# Editing a minibinder against an endonuclease

The target is an endonuclease, or possibly one domain of it.

Target sequence: MIVGNRKKYNLVIGIDTGVHTGIATWNVASRKFELIATTSIHKAIMYVQSMFDTHGCKVLVRIEDARLRTWYQSNYKSRDEERKMLQGVGSVKRDAKIWEDFLTDIGIPFEMTHPKNSVTKLNDLSFRKLTKYNKRTSEHSRDAAMLVFGY

Starting minibinder: QDDEEEEDDEEIFVSAIAYALRKAAREKGEDGASGKFRKVYERNKALAVEMDIDEEEFEEIFRKAKKKVREEEQQ

Here is the predicted structure of the unmutated complex.
Amino acid sequence: MIVGNRKKYNLVIGIDTGVHTGIATWNVASRKFELIATTSIHKAIMYVQSMFDTHGCKVLVRIEDARLRTWYQSNYKSRDEERKMLQGVGSVKRDAKIWEDFLTDIGIPFEMTHPKNSVTKLNDLSFRKLTKYNKRTSEHSRDAAMLVFGY
Amino acid sequence: QDDEEEEDDEEIFVSAIAYALRKAAREKGEDGASGKFRKVYERNKALAVEMDIDEEEFEEIFRKAKKKVREEEQQ
């Protein structure tokens, strides 16, 4: 574990991949969120690019890597439901590759995190109690926030 | 409500611009002060074009970001 390098970042940005991309920016010095939002992958990429242009290498991106998941549901009620679920799994894995390629190409520091280590699916009430964040959130934006909360 | 995304798109851009303006103001001080803010404006206007945001919409977004920063400075 590389523990000693955590303090060199001013901002840590969490990404929850998918059609509705969750994004959250944690300000390390102030210990507050700069943003918790849901948007498209295109706009999330543009936002991350903009923040990196502003801060250089003092930005860290954290993304759950769906490609590391070793289990997914296989008991579907219909053939159509199975097709949609498998397309979703493929889409999230492709999104993870898109993010990795983008961040690597630009040189933005990032960490791909393992799904088993994620705190996910907190409802609005539990999230508000934990973080003291009182603005509107979605499941996706809360999942992104939990990738970075407290760093 | 969690399946709706359209409300957040402007906020993302406003947040990014406000952060850049805050950083420019904090990094001091009068090194052609309007020059640093102009640089933030021009860079983000170019991004707005790439995101298919028209000029009127961008001007509103930038104005909101400047207002957000000014209100924070008065605290």

All structures and binding effects here are model predictions, and none is an experimental finding.

## D9R

Asp9, in the binder's first helix, hydrogen-bonds to target Thr39 and forms a salt bridge with target Lys43. What does arginine do here?

Predicted affinity falls, and the starting sequence remains the working design. The variant cannot be placed reliably on the target. A long, positive side chain probably fits poorly where a short, polar one met the lysine.

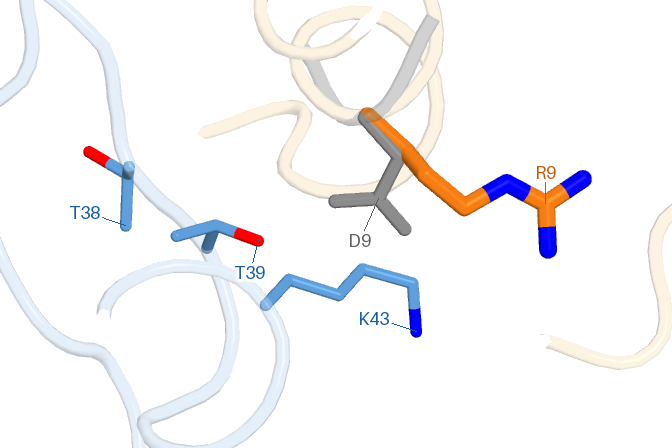
D9R beside target Thr38, Thr39 and Lys43, with the old side chain gray, the new one orange and target residues blue. Throughout, dashed lines are the polar contacts of just the one model drawn; the discussion ignores those that don't recur across predictions.

## E4D

Glu4, in the binder's opening loop, has no lasting contact with the target. What follows from shortening it to aspartate?

The modelled interaction gets stronger, and E4D enters the working design. Asp4 makes no lasting contact either, so the contacts leave this gain unexplained.

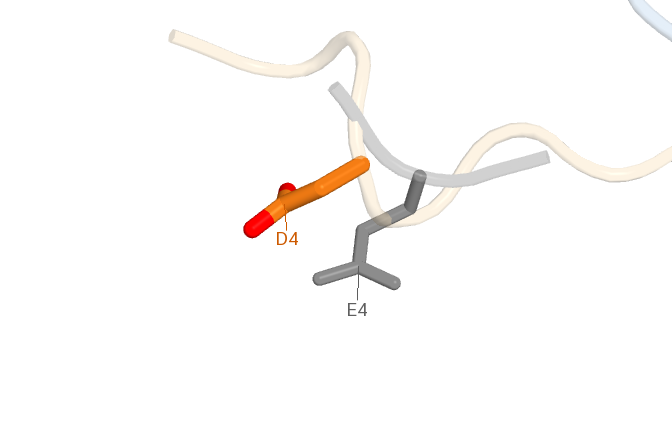
E4D, with no target residue near enough to draw.

## D8E

Binder loop residue Asp8 rests against target Ala37 and hydrogen-bonds to the backbone of target Thr38. How does the longer glutamate compare?

The calculation disfavors it and yields no dependable binding geometry. Since the charge is unchanged, the extra carbon may push the carboxylate out of register with the target strand.

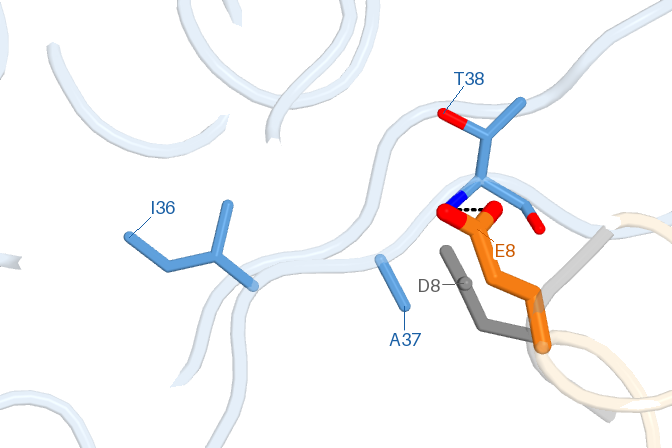
D8E near target Ile36, Ala37 and Thr38.

## D9Y and K68Y

Binder Asp9 engages target Thr39 and Lys43, while Lys68, in the binder's third helix, lies near the like charge of target Lys135. What if both become tyrosine?

Predicted affinity falls sharply, and the binder's placement becomes uncertain. Any relief of repulsion at position 68 may be outweighed by bulk at position 9, though this variant cannot separate the two.

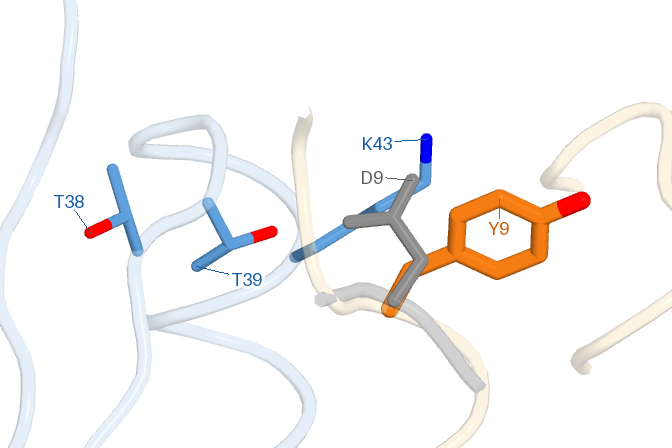
D9Y with target Thr38, Thr39 and Lys43.

## A16L and N44V

Ala16, in the binder's first helix, contacts target Tyr47, and Asn44, in its second, grazes target Ser50. How do leucine and valine fare in their places?

The pair is expected to hurt. No trustworthy complex emerges, so the contacts cannot show which edit is responsible.

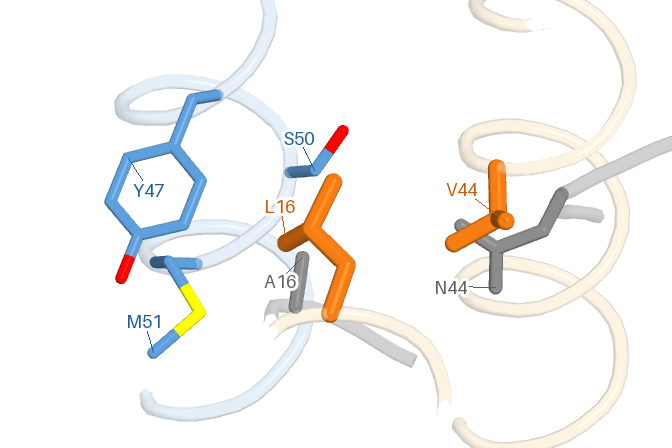
A16L and N44V near target Tyr47, Ser50 and Met51.

## I12V

Ile12, in the binder's first helix, lies against target Leu35, Ala37, Thr39 and Tyr47. What comes of trimming it to valine?

Predicted affinity rises, and I12V is carried forward. Valine gives up the Ala37 contact but keeps the rest, while binder Asp8 gains a salt bridge with target Arg136. The edit may let the neighboring loop settle more favorably.

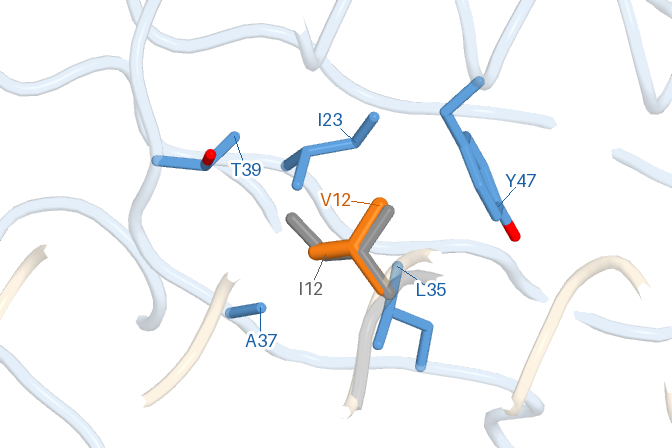
I12V among target Ile23, Leu35, Ala37, Thr39 and Tyr47.

## E5N, E6Y and R22M

In the binder's loop, Glu5 touches target His20 and Glu6 has no stable partner. Arg22, in its first helix, pairs with target Glu34. What happens when they become asparagine, tyrosine and methionine?

The modelled interaction gets much weaker, with no reliable placement. Losing the salt bridge or the loop's negative charge could contribute, but neither is tested alone.

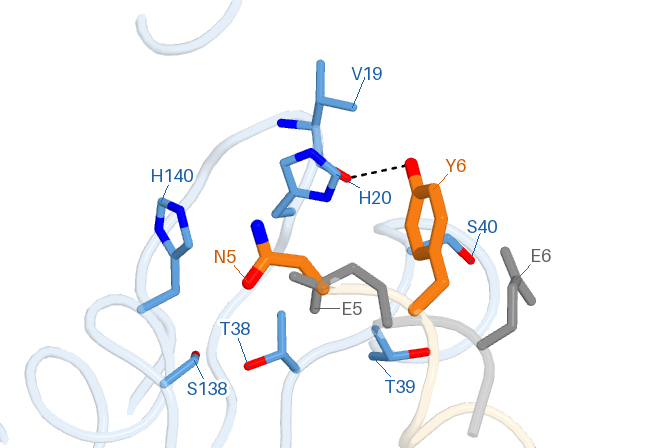
E6Y and E5N near target Val19, His20, Thr39 and His140.

## D9Y

Binder Asp9 still bonds to target Thr39 and Lys43. What does tyrosine do as the only edit?

It is strongly disfavored by the calculation, which again finds no convincing arrangement. D9Y alone is therefore enough for a large predicted loss, probably because the ring is too bulky for this polar site.

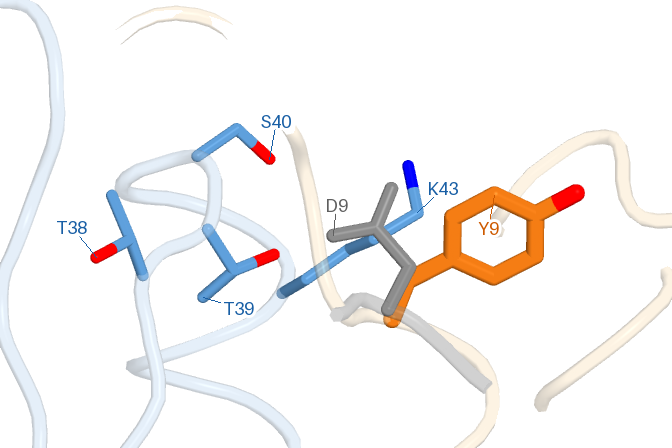
D9Y beside target Thr39, Ser40 and Lys43.

## S15T and R43K

Binder Ser15, in the first helix, touches target Leu35 and hydrogen-bonds to the backbone of target Glu34. Binder Arg43, in the second, rests against target Asp53. How do threonine and lysine compare?

Predicted affinity holds about level, and neither edit is kept. Thr15 contacts target Tyr47 instead, and the new lysine forms a salt bridge with Asp53. Binder Arg22 loses its bridge to Glu34, so gains and losses may cancel.

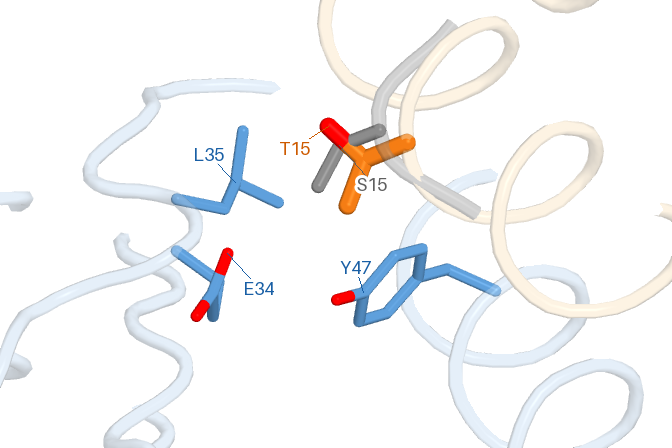
S15T with target Glu34, Leu35 and Tyr47.

## Y19H, A20K and M51F

Binder Tyr19, in the first helix, contacts target Leu11, Glu34, Met51, Thr54 and Cys57, and its neighbor Ala20 brushes target Thr54. The binder's own Met51, in the second helix, meets target Met46. What do histidine, lysine and phenylalanine bring to these positions?

Together they are expected to help, and all join the working design. His19 stays against target Leu11 and Met51 and hydrogen-bonds to target Glu34 and His55. Lys20 only skims the surface, while Phe51 touches target His42 as well as Met46. Binder Ser15 trades its bond to Glu34 for one to target Tyr47. Histidine plausibly suits a site that is partly greasy and partly polar, but the credit belongs to the set.

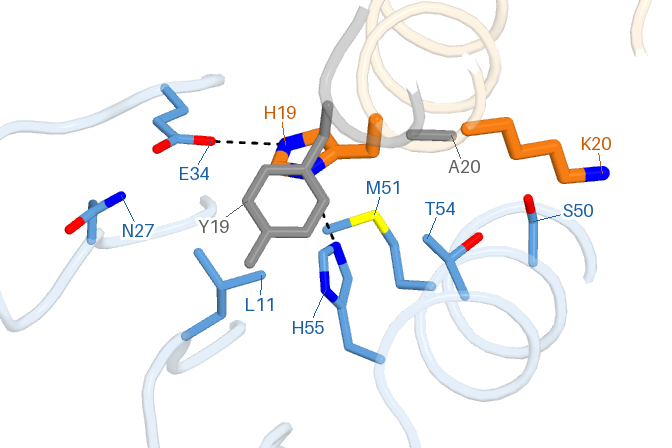
Y19H and A20K near target Leu11, Glu34, Met51, Thr54 and His55.

## K23R

Lys23, in the binder's first helix, lies against target Thr54 and hydrogen-bonds to its backbone. Does arginine change anything?

The modelled interaction is essentially unchanged, so lysine stays. Arginine keeps those contacts and also reaches the backbone of target Asp53. Either long, positive side chain appears to serve.

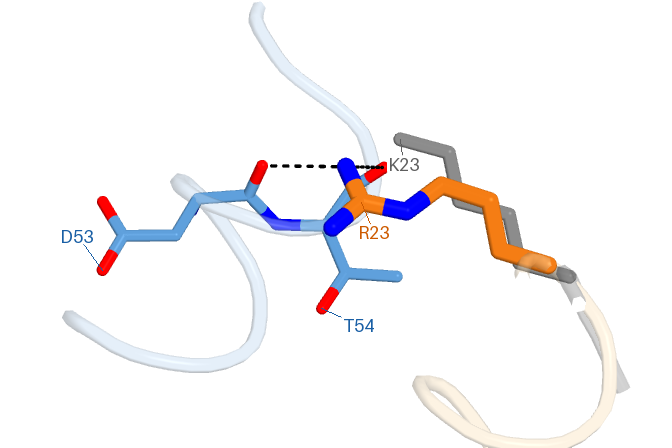
K23R beside target Asp53 and Thr54.

## D8V

Binder Asp8 touches target Ala37, bonds to the backbone of target Thr38 and pairs with target Arg136. What is the effect of valine?

Predicted affinity drops steeply. Val8 rests on Ala37 and Thr38, but the hydrogen bonds and salt bridge disappear, as does binder Glu7's contact with target Thr39. Taken with D8E, this suggests that the site needs both aspartate's carboxylate and its short reach.

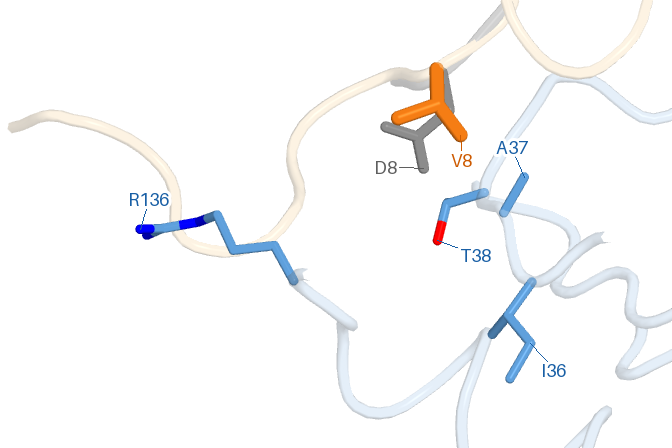
D8V near target Ala37, Thr38 and Arg136.

## E11D, V12M and G35A

In the binder's first helix, Glu11 lightly touches target Leu35 and Ile36, and Val12 contacts target Thr39 and Tyr47. Gly35, in its second helix, has no consistent target contact. How does the design respond to aspartate, methionine and alanine?

The combination is disfavored by the calculation. Met12 extends to target Leu35 and Lys43, Asp11 just brushes Leu35, and Ala35 finds no partner. Binder Asp8 loses its salt bridge with target Arg136, which may matter more than the added packing, though no single edit can be blamed.

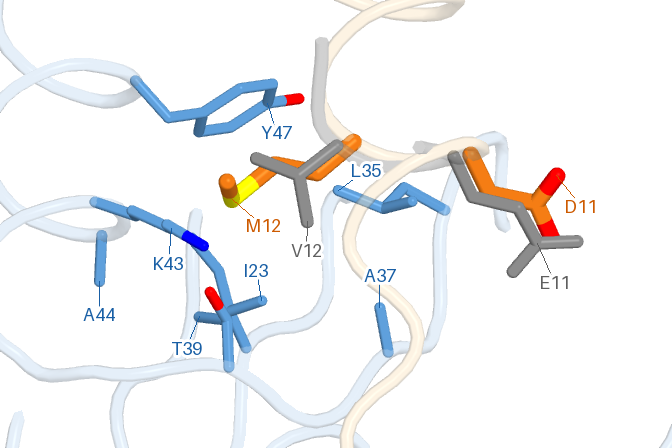
V12M and E11D near target Leu35, Thr39, Lys43 and Tyr47.

## D9H and E11F

Binder Asp9 bonds to target Thr39 and Lys43, while binder Glu11 skims target Leu35 and Ile36. What if they become histidine and phenylalanine?

The modelled interaction weakens greatly. Phe11 settles against Leu35, and His9 keeps the Thr39 hydrogen bond but forms no salt bridge with Lys43. Binder Asp8's bridge to target Arg136 also goes. A ring at position 9 may disturb the neighboring loop, although E11F could share the responsibility.

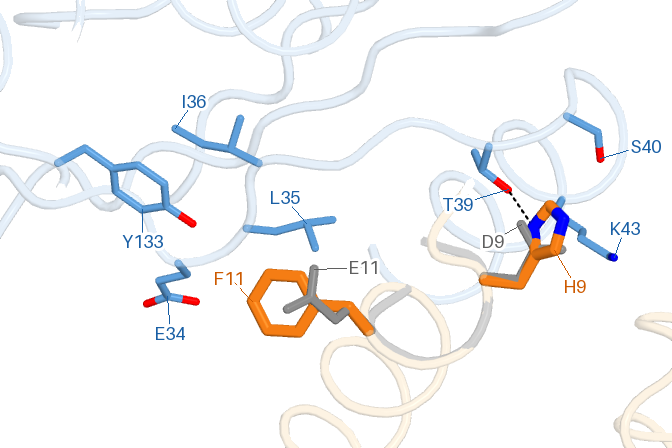
D9H and E11F near target Leu35, Ile36, Thr39 and Lys43.

## A16I and E50K

Binder Ala16 contacts target Tyr47, and Glu50, in the binder's second helix, has no regular partner. What do isoleucine and lysine do?

Predicted affinity rises, and both edits enter the working design. Ile16 spans target Tyr47 and Ser50, and Lys50 lies against target Met46. Binder Asp52 gains a salt bridge with target Lys43, and binder Glu7 bonds to the backbone of target Thr39, though binder Phe51 leaves target His42. Fuller packing along the target helix may explain the gain. Leucine at position 16 belonged to a disfavored pair, so bulk alone is no guarantee.

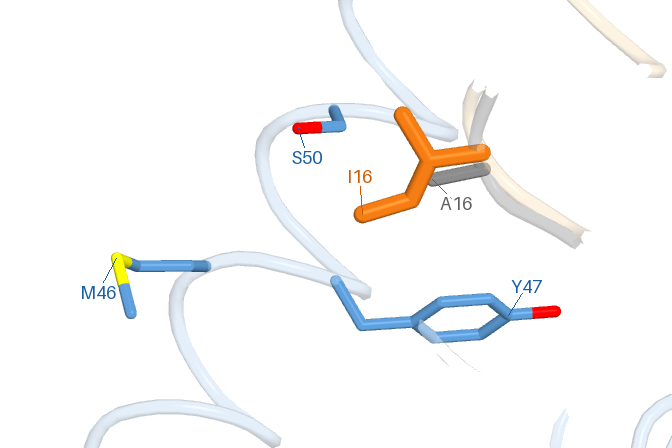
A16I with target Met46, Tyr47 and Ser50.

## D9N and S15T

Binder Asp9 engages target Thr39 and Lys43, and binder Ser15 now touches target Leu35 and hydrogen-bonds to target Tyr47. How do asparagine and threonine fare together?

The calculation has no clear preference, and the working design stands. Asn9 keeps the Thr39 bond and the Lys43 contact without the salt bridge. Thr15 contacts Leu35 and Tyr47 without the hydrogen bond. Short, polar character at position 9 thus seems more important than charge.

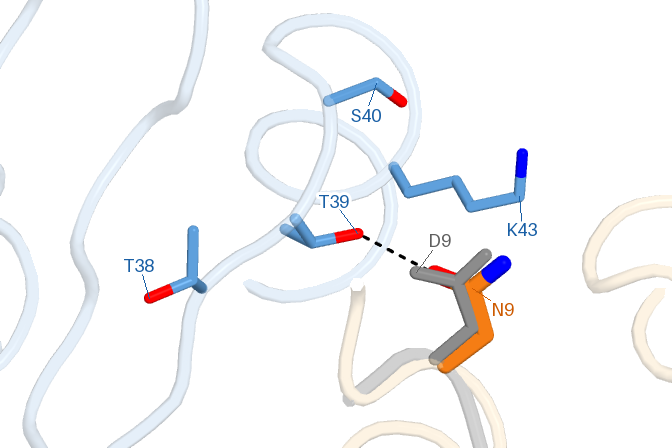
D9N beside target Thr39, Ser40 and Lys43.

## S15T and E27D

Binder Ser15 meets target Leu35 and Tyr47, whereas Glu27, later in the same helix, has no persistent target contact. What follows when they become threonine and aspartate?

Predicted affinity hardly moves, and the edits are set aside. Thr15 again replaces the Tyr47 hydrogen bond with packing, apparently an even trade, and Asp27 remains uninvolved.

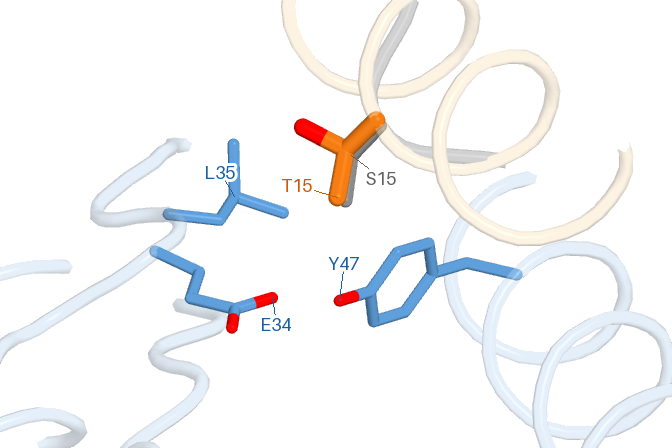
S15T near target Glu34, Leu35 and Tyr47.

## Q1M and E11D

Gln1, at the binder's tip, grazes target Val19, and binder Glu11 grazes target Leu35. What is the result of methionine and aspartate here?

These edits are expected to hurt. Met1 has no lasting contact, and Asp11 still brushes Leu35. Elsewhere, binder Glu7 loses its bond to the backbone of target Thr39, and binder Val12 leaves target Ile23. E11D has now appeared in two disfavored variants, but never alone, so its role is uncertain.

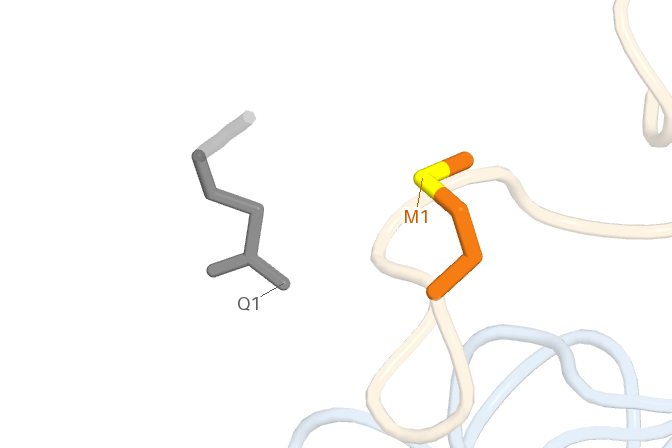
Q1M, with the old binder laid onto the new pose and no target residue near enough to draw.

## D9N, V12M and S15T

Binder Asp9 bonds to target Thr39 and Lys43, binder Val12 contacts target Ile23, Thr39 and Tyr47, and binder Ser15 meets target Leu35 and Tyr47. How do asparagine, methionine and threonine behave together?

The modelled interaction stays about as strong, and nothing is carried forward. Met12 adds target Leu35 and Ala37, Thr15 lies against target Tyr47 and Met51, and Asn9 retains only its contact with Lys43. Binder Glu7 gains a salt bridge with that lysine, while binder Glu6 loses one with target Arg136. Methionine evidently can fit, with the changes perhaps offsetting one another.

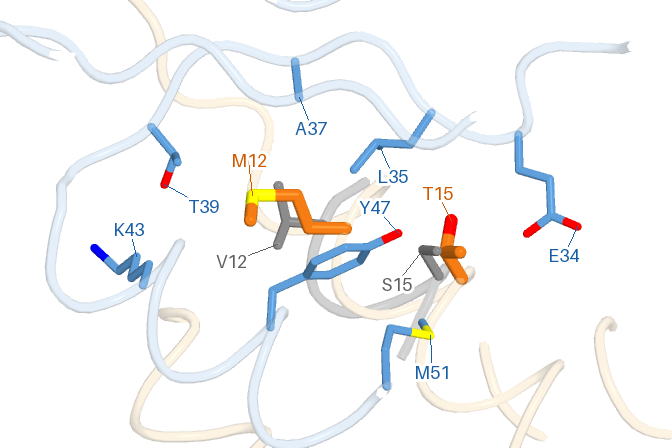
V12M and S15T among target Leu35, Ala37, Thr39, Tyr47 and Met51.

## What this target wants from a binder

The best design carries E4D, I12V, A16I, Y19H, A20K, E50K and M51F. Its predicted affinity is far above that of the start, and its interface is modelled with confidence.

Final sequence: QDDDEEEDDEEVFVSIIAHKLRKAAREKGEDGASGKFRKVYERNKALAVKFDIDEEEFEEIFRKAKKKVREEEQQ

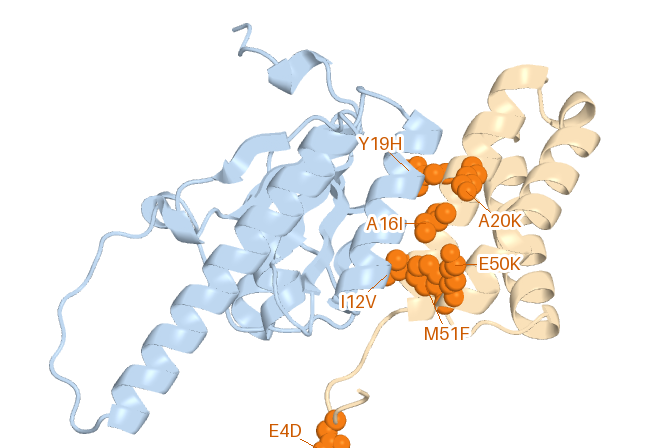
The final complex, with the target pale blue, the binder pale orange and side chains that differ from the start as orange spheres.

The predictions favor an acidic binder loop running past target His20, Thr38 and Arg136, anchored by aspartate at position 8. Binder position 9, facing target Thr39 and Lys43, needs a short, polar side chain: aspartate, or asparagine in the combinations tried.

Along the binder's first helix, they favor Val12 and Ile16 against target Tyr47, with serine or threonine at position 15. His19 supplies hydrogen bonds to target Glu34 and His55, and lysine or arginine at position 23 reaches the backbone of target Thr54. From the binder's second helix, Leu47, Lys50 and Phe51 cover target Met46, with nearby Asp52 pairing with target Lys43. The edits at positions 16, 19, 20, 50 and 51 are supported only in combination.

The calculations argue against lengthening Asp8 or making it hydrophobic, and against arginine or rings at position 9. More tentatively, they discourage replacing Glu11 or removing the charges at positions 5, 6 and 22 together. Extra contacts alone do not reliably raise predicted affinity, especially when the acidic loop gives up its own.